# Mutational analysis of a minibinder against a clostridial HMA domain

The binder covers a surface of the target, an HMA domain-containing protein from Clostridia, formed mainly by a helix, the loop after it and the adjoining strand. The binder has 94 residues and meets this surface with its second and fourth helices.

Target sequence: MKSVIKIANMKSLADVNSIREAISMNEGVIACQINKEKQEVNVVYDKYFLNEDKLVQCLEDLGYTVL

Starting binder sequence: LEEDLEEIAELMRGKGSEEEIREILGSLKRQIRRSMEVAARYGIDVEEFIRKEMEKLKKEAAKGVSIDELLLLISIFMNALSALIEKKVEEILS

Folding the sequences together gives this model.
């Protein structure tokens, strides 16, 4: 399963690193690639473990605004 | 992995806050370990890739890099590792 998550306030490379770590710690995440300039997080995950809403909630809990 | 990270920490001495550098490298260690766990679940060998990329990171750090440059190198590394794992998983599932 692939999702593209757009984040309004991913501004710095420190933000990119924090987001990648947070996403990768969710069980079922297979791969995470981040494009800072497009503000896009590309996540490949096992849909039987989690869904996009859980990933979005994870990011919002950290203070990021998901579009 | 641990020895490489300590070497990078030494190379980063004086380039920024010691606490910040330690946090960045600690995060990298956790993310690499997580990727290795995922790779192992799918029977994917990533050890040589990680070794080669860690060597590149050490070479770049030895040239003198800022905190932002270190973060950029880490982002490139982790995106490349993730792309490798995604490709191998797709080959397995096809």
């Amino acid at each position: 399963m692939k999702s593209v998550i757009k984040i309004a306030n991913m501004k710095s490379l420190a933000d990119v690193n924090s987001i990648r770590e947070a996403i990768s710690m969710n069980e079922g995440v297979i791969a995470c690639q981040i494009n800072k300039e497009k503000q896009e997080v590309n996540v490949v995950y096992d849909k039987y473990f989690l869904n996009e809403d859980k990933l979005v909630q994870c990011l919002e809990d950290l203070g990021y605004t998901v579009l | 992995l641990e020895e490489d990270l300590e070497e990078i920490a030494e190379l980063m001495r004086g380039k920024g806050s010691e606490e910040e550098i330690r946090e960045i490298l600690g995060s990298l260690k956790r993310q690499i370990r997580r990727s290795m766990e995922v790779a192992a679940r799918y029977g994917i060998d990533v050890e040589e890739f990680i070794r080669k990329e860690m060597e590149k990171l050490k070479k770049e750090a030895a040239k003198g890099v800022s905190i932002d440059e270190l973060l950029l190198l880490i982002s490139i590394f982790m995106n490349a590792l993730s792309a490798l794992i995604e490709k191998k998983v797709e080959e397995i599932l096809s």

Target residues N17, R20 and E21 form a polar patch between hydrophobic L13 and I30, while the strand offers backbone hydrogen bonds at C32 and I34. Each round mutates the best design so far, the incumbent, and is judged against it. Structures and effects are computed, not measured, with each effect drawn from a comparison of predicted interfaces.

## 1. L72D

L72D is predicted to leave the stability of the complex essentially unchanged. Binder L72 rests against target L13, whereas aspartate only grazes it. This hydrophobic contact appears to contribute little, and the starting design remains the incumbent.

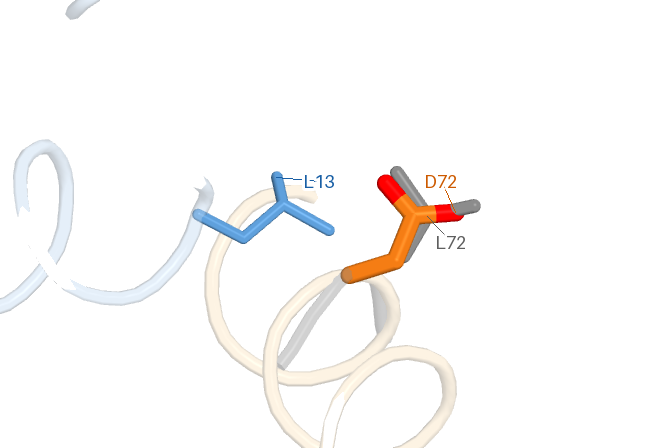
L72D beside target L13, with the old side chain in gray, the new one in orange and the target in blue. Here and below, any dashes link polar atoms that lie close in one sampled model; only those that persist from model to model count as bonds in the text.

## 2. R30K+L71K

R30K+L71K is predicted to destabilize the complex and is discarded. Binder position 30 loses its salt bridge to target E21. L71 lies against target L13, A14 and N17, but lysine keeps only L13, and binder S27 and Q31 lose their hydrogen bonds to N17. Either mutation could be responsible on this evidence.

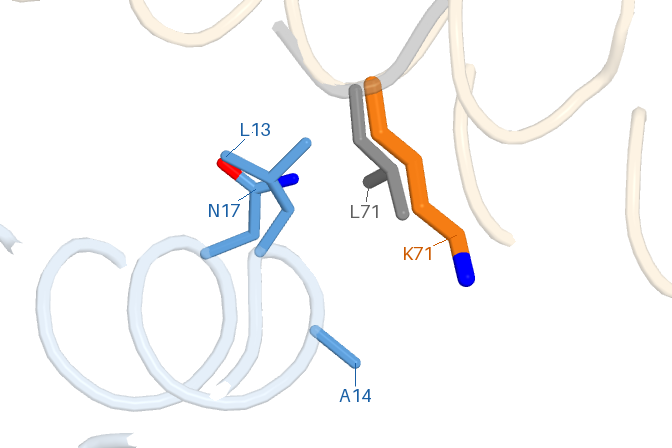
L71K with target L13, A14 and N17.

## 3. R13K

R13K has no appreciable effect on predicted stability. Neither residue at this binder loop position makes a lasting contact with the target, and the positive charge is conserved. The incumbent stands.

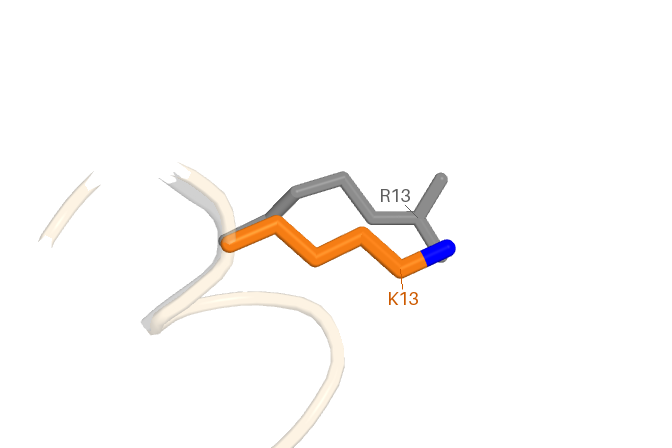
R13K, with no target residue near enough to draw.

## 4. Q31W+N79S

Q31W+N79S is predicted to destabilize the complex severely. Binder Q31 hydrogen-bonds to target N17 and lies against R20 and E21, while tryptophan meets R20 and S24. Serine at binder position 79 trades a hydrogen bond to the target I34 backbone for bonds to Q33.

Binder S27, R34 and S75 also lose hydrogen bonds to target N17, N26 and R20, respectively. The disturbance spans both binding helices but cannot be assigned to one mutation, and neither is kept.

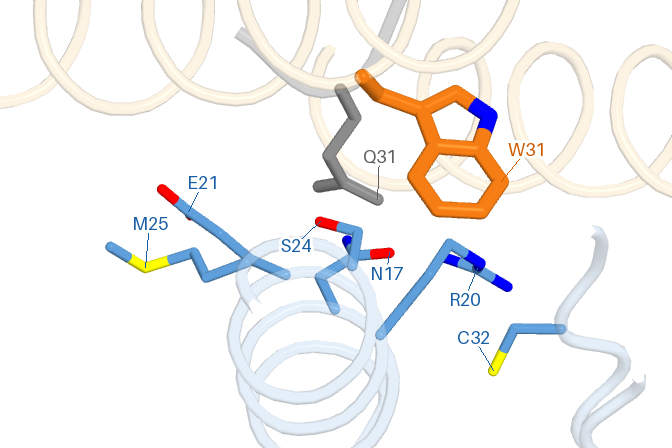
Q31W among target N17, R20, E21 and S24.

## 5. S27Y+E90D

Predicted stability is about the same with S27Y+E90D. Binder S27 hydrogen-bonds to target N17 and E21; tyrosine bonds to N17 and R20 and leans on E21. Binder Q31 shifts its hydrogen bond from target N17 to S24, and the shorter D90 loses the salt bridge to target K2. Gains and losses may cancel, or each may be small. The incumbent is retained.

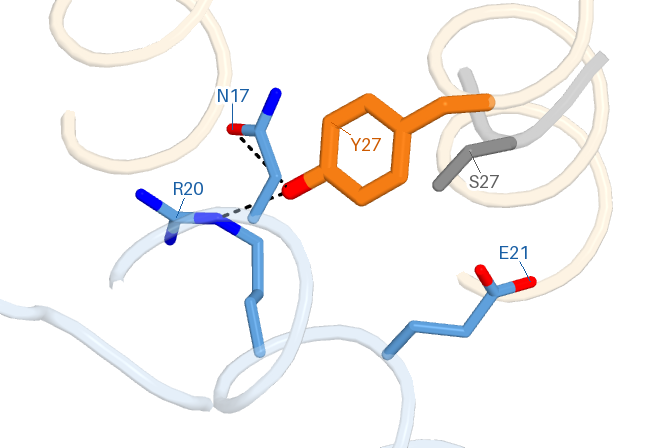
S27Y with target N17, R20 and E21.

## 6. R30K+D68E

R30K+D68E is predicted neither to stabilize nor to destabilize the complex, and is not adopted. This time binder K30 preserves the salt bridge to target E21, and E68 sits more fully against target L13 than aspartate does. The tolerance of lysine here points to L71K as the likelier cause of the loss in round 2.

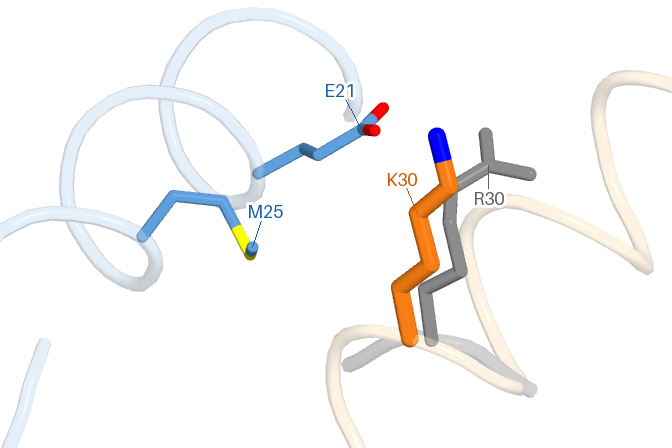
R30K with target E21 and M25.

## 7. S35A+E86R

S35A+E86R makes little difference to predicted stability. Binder position 35 has no persistent target contact in either form. Arginine at 86 replaces a salt bridge to target K2 with a close approach of like charges, yet keeps the hydrogen bond to target Q33 and the contact with V44. The charge pair therefore seems dispensable. Neither mutation is carried forward.

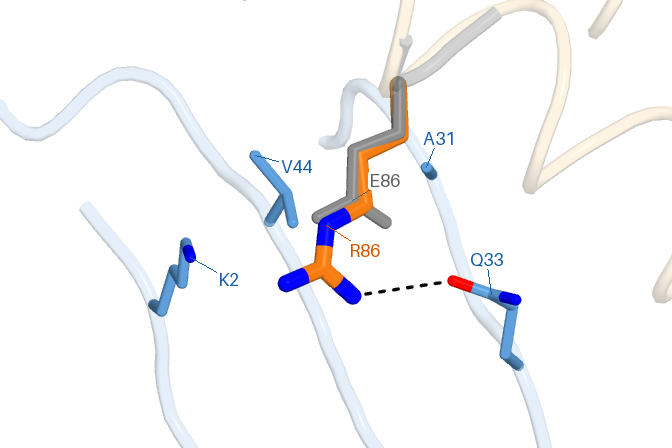
E86R with target K2, A31, Q33 and V44.

## 8. R33E+D68E

R33E+D68E is also predicted to be neutral, leaving the incumbent in place. The charge reversal at binder position 33 lies outside the interface. E68 here only brushes target L13, as aspartate does, so its closer contact in round 6 is not a consistent feature.

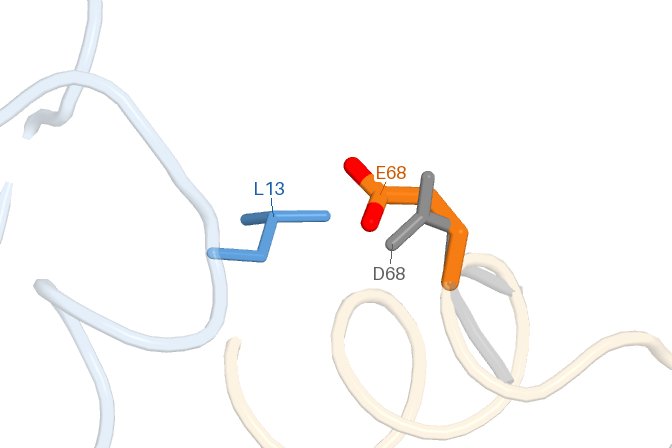
D68E beside target L13.

## 9. R51E+S82D

R51E+S82D is predicted to stabilize the complex and becomes the incumbent. Binder position 51, in the third helix, does not engage the target. D82 keeps serine's contact with target A31 and its hydrogen bond to the C32 backbone, though it no longer nestles against C32.

A carboxylate may accept that bond more strongly than a hydroxyl, and both mutations make the binder more negative. The contacts do not establish which mutation supplies the gain.

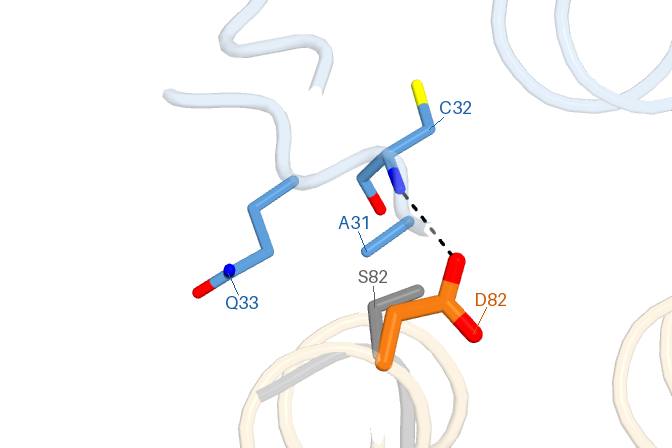
S82D with target A31, C32 and Q33.

## 10. Q31Y

Q31Y is predicted to destabilize the complex strongly and is rejected. Like tryptophan, tyrosine lies against target R20 and S24, giving up N17 and E21. Binder R34 gains a bond to the target V29 backbone, but S27 loses its bond to target N17, and L71 loses its hold on target L13 and A14.

Since round 5 loses the bond from Q31 to N17 at no net cost, the likelier problem is a bulky ring that displaces neighbouring contacts.

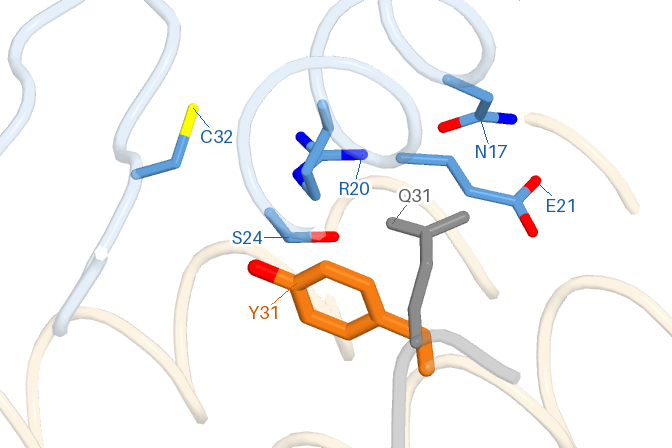
Q31Y among target N17, R20, E21 and S24.

## 11. L28F+A80K

With L28F+A80K, the prediction is a more stable complex, and both mutations join the incumbent. Neither binder position holds a target contact before or after, so the contacts do not explain the gain. An indirect effect on how the two binding helices are supported is possible.

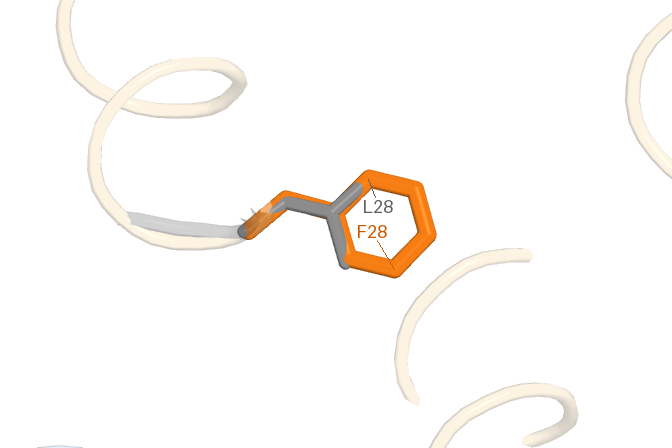
L28F, with no target residue within drawing range.

## 12. N79L+V89L

A large destabilization is predicted for N79L+V89L, and the pair is dropped. In the incumbent, binder N79 hydrogen-bonds to target R20 and the I34 backbone, linking the target's helix and strand. Leucine still touches target Q33, but its side chain can form neither bond. Binder position 89 contacts target I30 as either valine or leucine, making N79L the more plausible cause, although it is not tested alone.

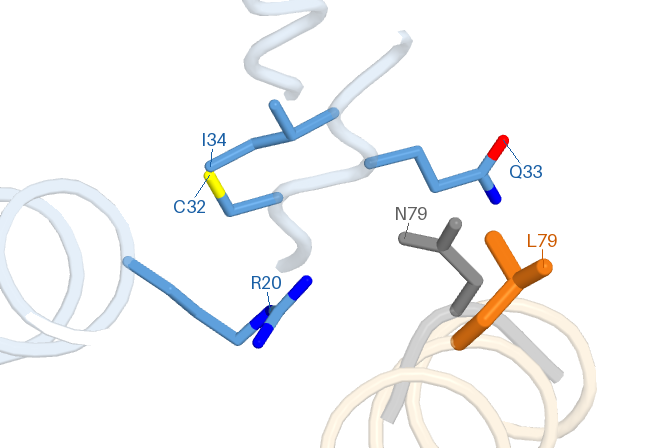
N79L with target R20, C32, Q33 and I34.

## 13. L1P

L1P is predicted to stabilize the complex and is carried forward. The binder's first residue makes no sustained contact with the target as leucine or proline, so the interface offers no explanation.

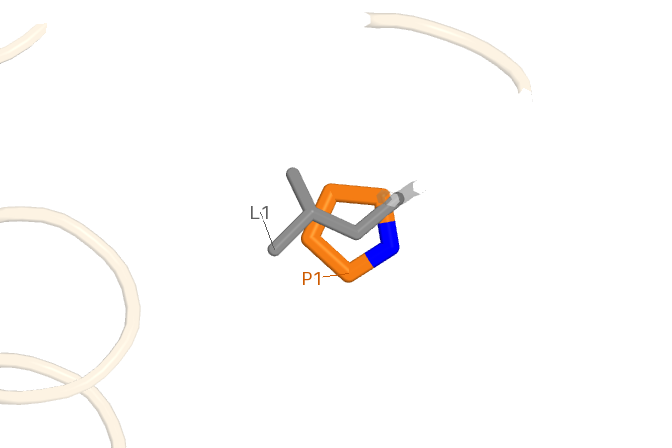
L1P, with no target residue close enough to show.

## 14. L71V

L71V is predicted to destabilize the complex, so leucine stays. The shorter valine reaches target L13 but not A14 or N17. Lysine loses the same contacts in round 2, which suggests that leucine's shape and reach suit this shallow stretch of the target helix and that hydrophobicity alone is insufficient.

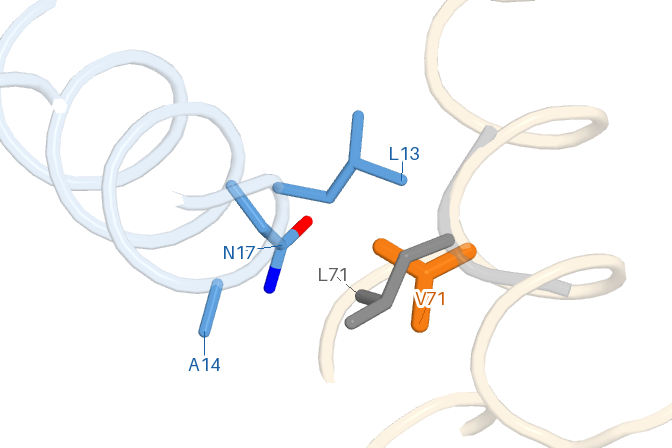
L71V with target L13, A14 and N17.

## 15. D82I

D82I is predicted to destabilize the complex greatly and is not retained. Isoleucine touches target R20, A31 and Q33 but forfeits the hydrogen bond to the C32 backbone. Binder N79 also loses its interactions with target R20, Q33 and I34. Added contacts from binder R30 and E86 do not compensate. The strand edge appears to need a small polar partner, and a branched hydrocarbon may also push N79 out of place.

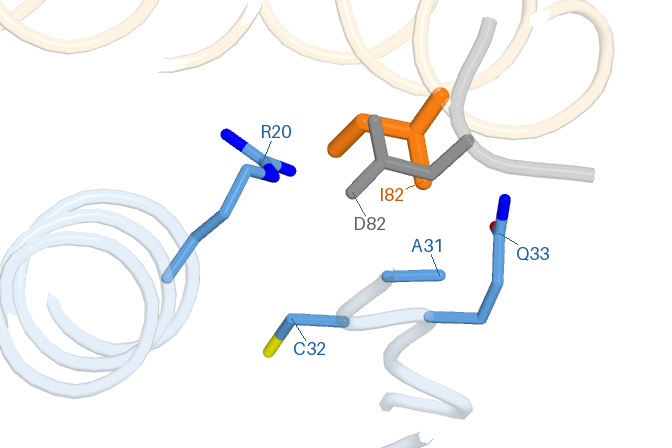
D82I with target R20, A31, C32 and Q33.

## 16. Q31Y+R41E

Q31Y+R41E is predicted to destabilize the complex sharply and is set aside. Tyrosine again exchanges target N17 and E21 for S24, and binder L71 again loses target A14. R41E removes only a glancing contact with target F49. Given round 10, Q31Y is probably enough to account for the result.

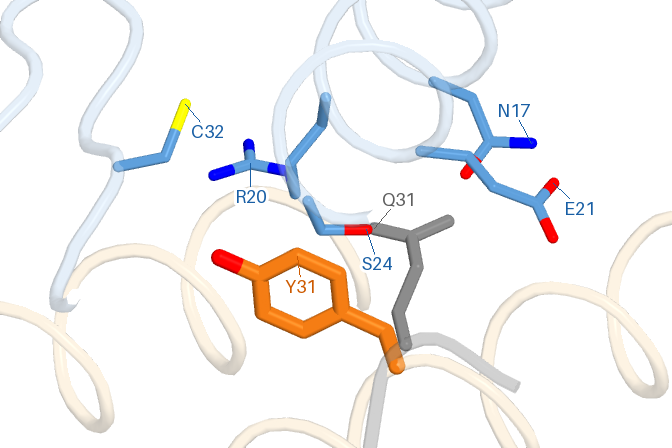
Q31Y with target N17, R20, E21, S24 and C32.

## 17. R30V

R30V leaves predicted stability about level, and the incumbent is unchanged. Valine gives up the salt bridge to target E21 and only skims E21 and M25. The bridge thus seems to add little, as is common for charge pairs exposed to water, which further implicates L71K in round 2.

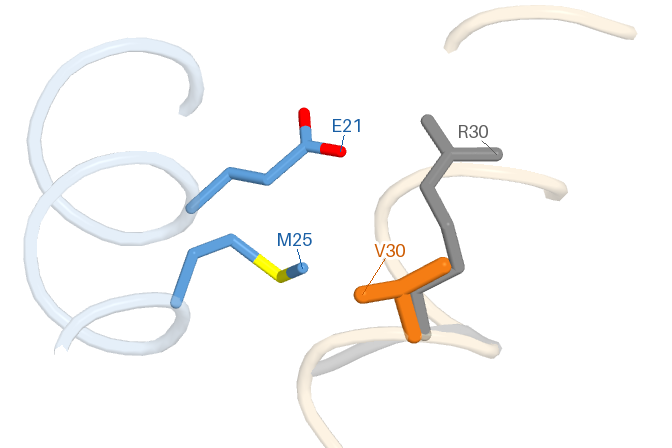
R30V with target E21 and M25.

## Final design and target preferences

The best design carries L1P+L28F+R51E+A80K+S82D. Its complex is predicted to be far more stable than that of the starting design, and its interface is modelled with confidence.

Final binder sequence: PEEDLEEIAELMRGKGSEEEIREILGSFKRQIRRSMEVAARYGIDVEEFIEKEMEKLKKEAAKGVSIDELLLLISIFMNKLDALIEKKVEEILS

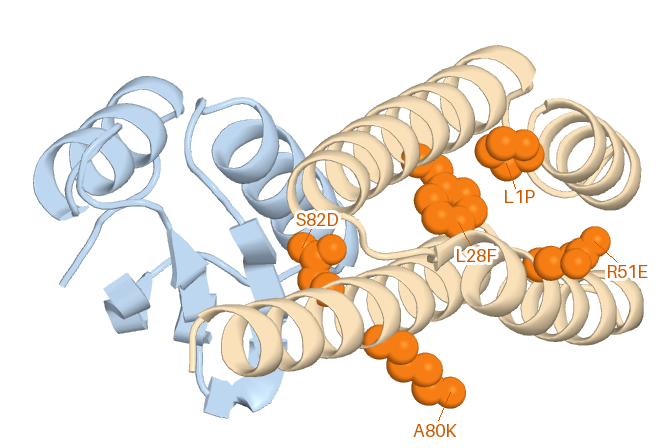
The final complex, with the target in pale blue, the binder in pale orange and side chains that differ from the start as orange spheres.

Of the retained mutations, only S82D contacts the target, and only L1P is tested alone. Positions outside the interface can therefore matter to the predictions, while the salt bridges from binder positions 30, 86 and 90 and the hydrophobic contact at 72 appear replaceable. Binder V38, Y42 and V89 cover target I30, and S75 and M78 meet R20, but no round isolates their contributions.

The predictions favor an interface carried by binder positions 31, 71, 79 and 82. Against the target helix, they favor a slender, polar glutamine at 31 beside N17, R20 and E21, and a leucine at 71 spanning L13, A14 and N17. Along the target strand, they favor compact hydrogen-bonding side chains: asparagine at 79 for the I34 backbone, and aspartate or serine at 82 for the C32 backbone. They disfavor aromatic rings at 31, valine and probably lysine at 71, and branched hydrophobic replacements at 82 and probably 79.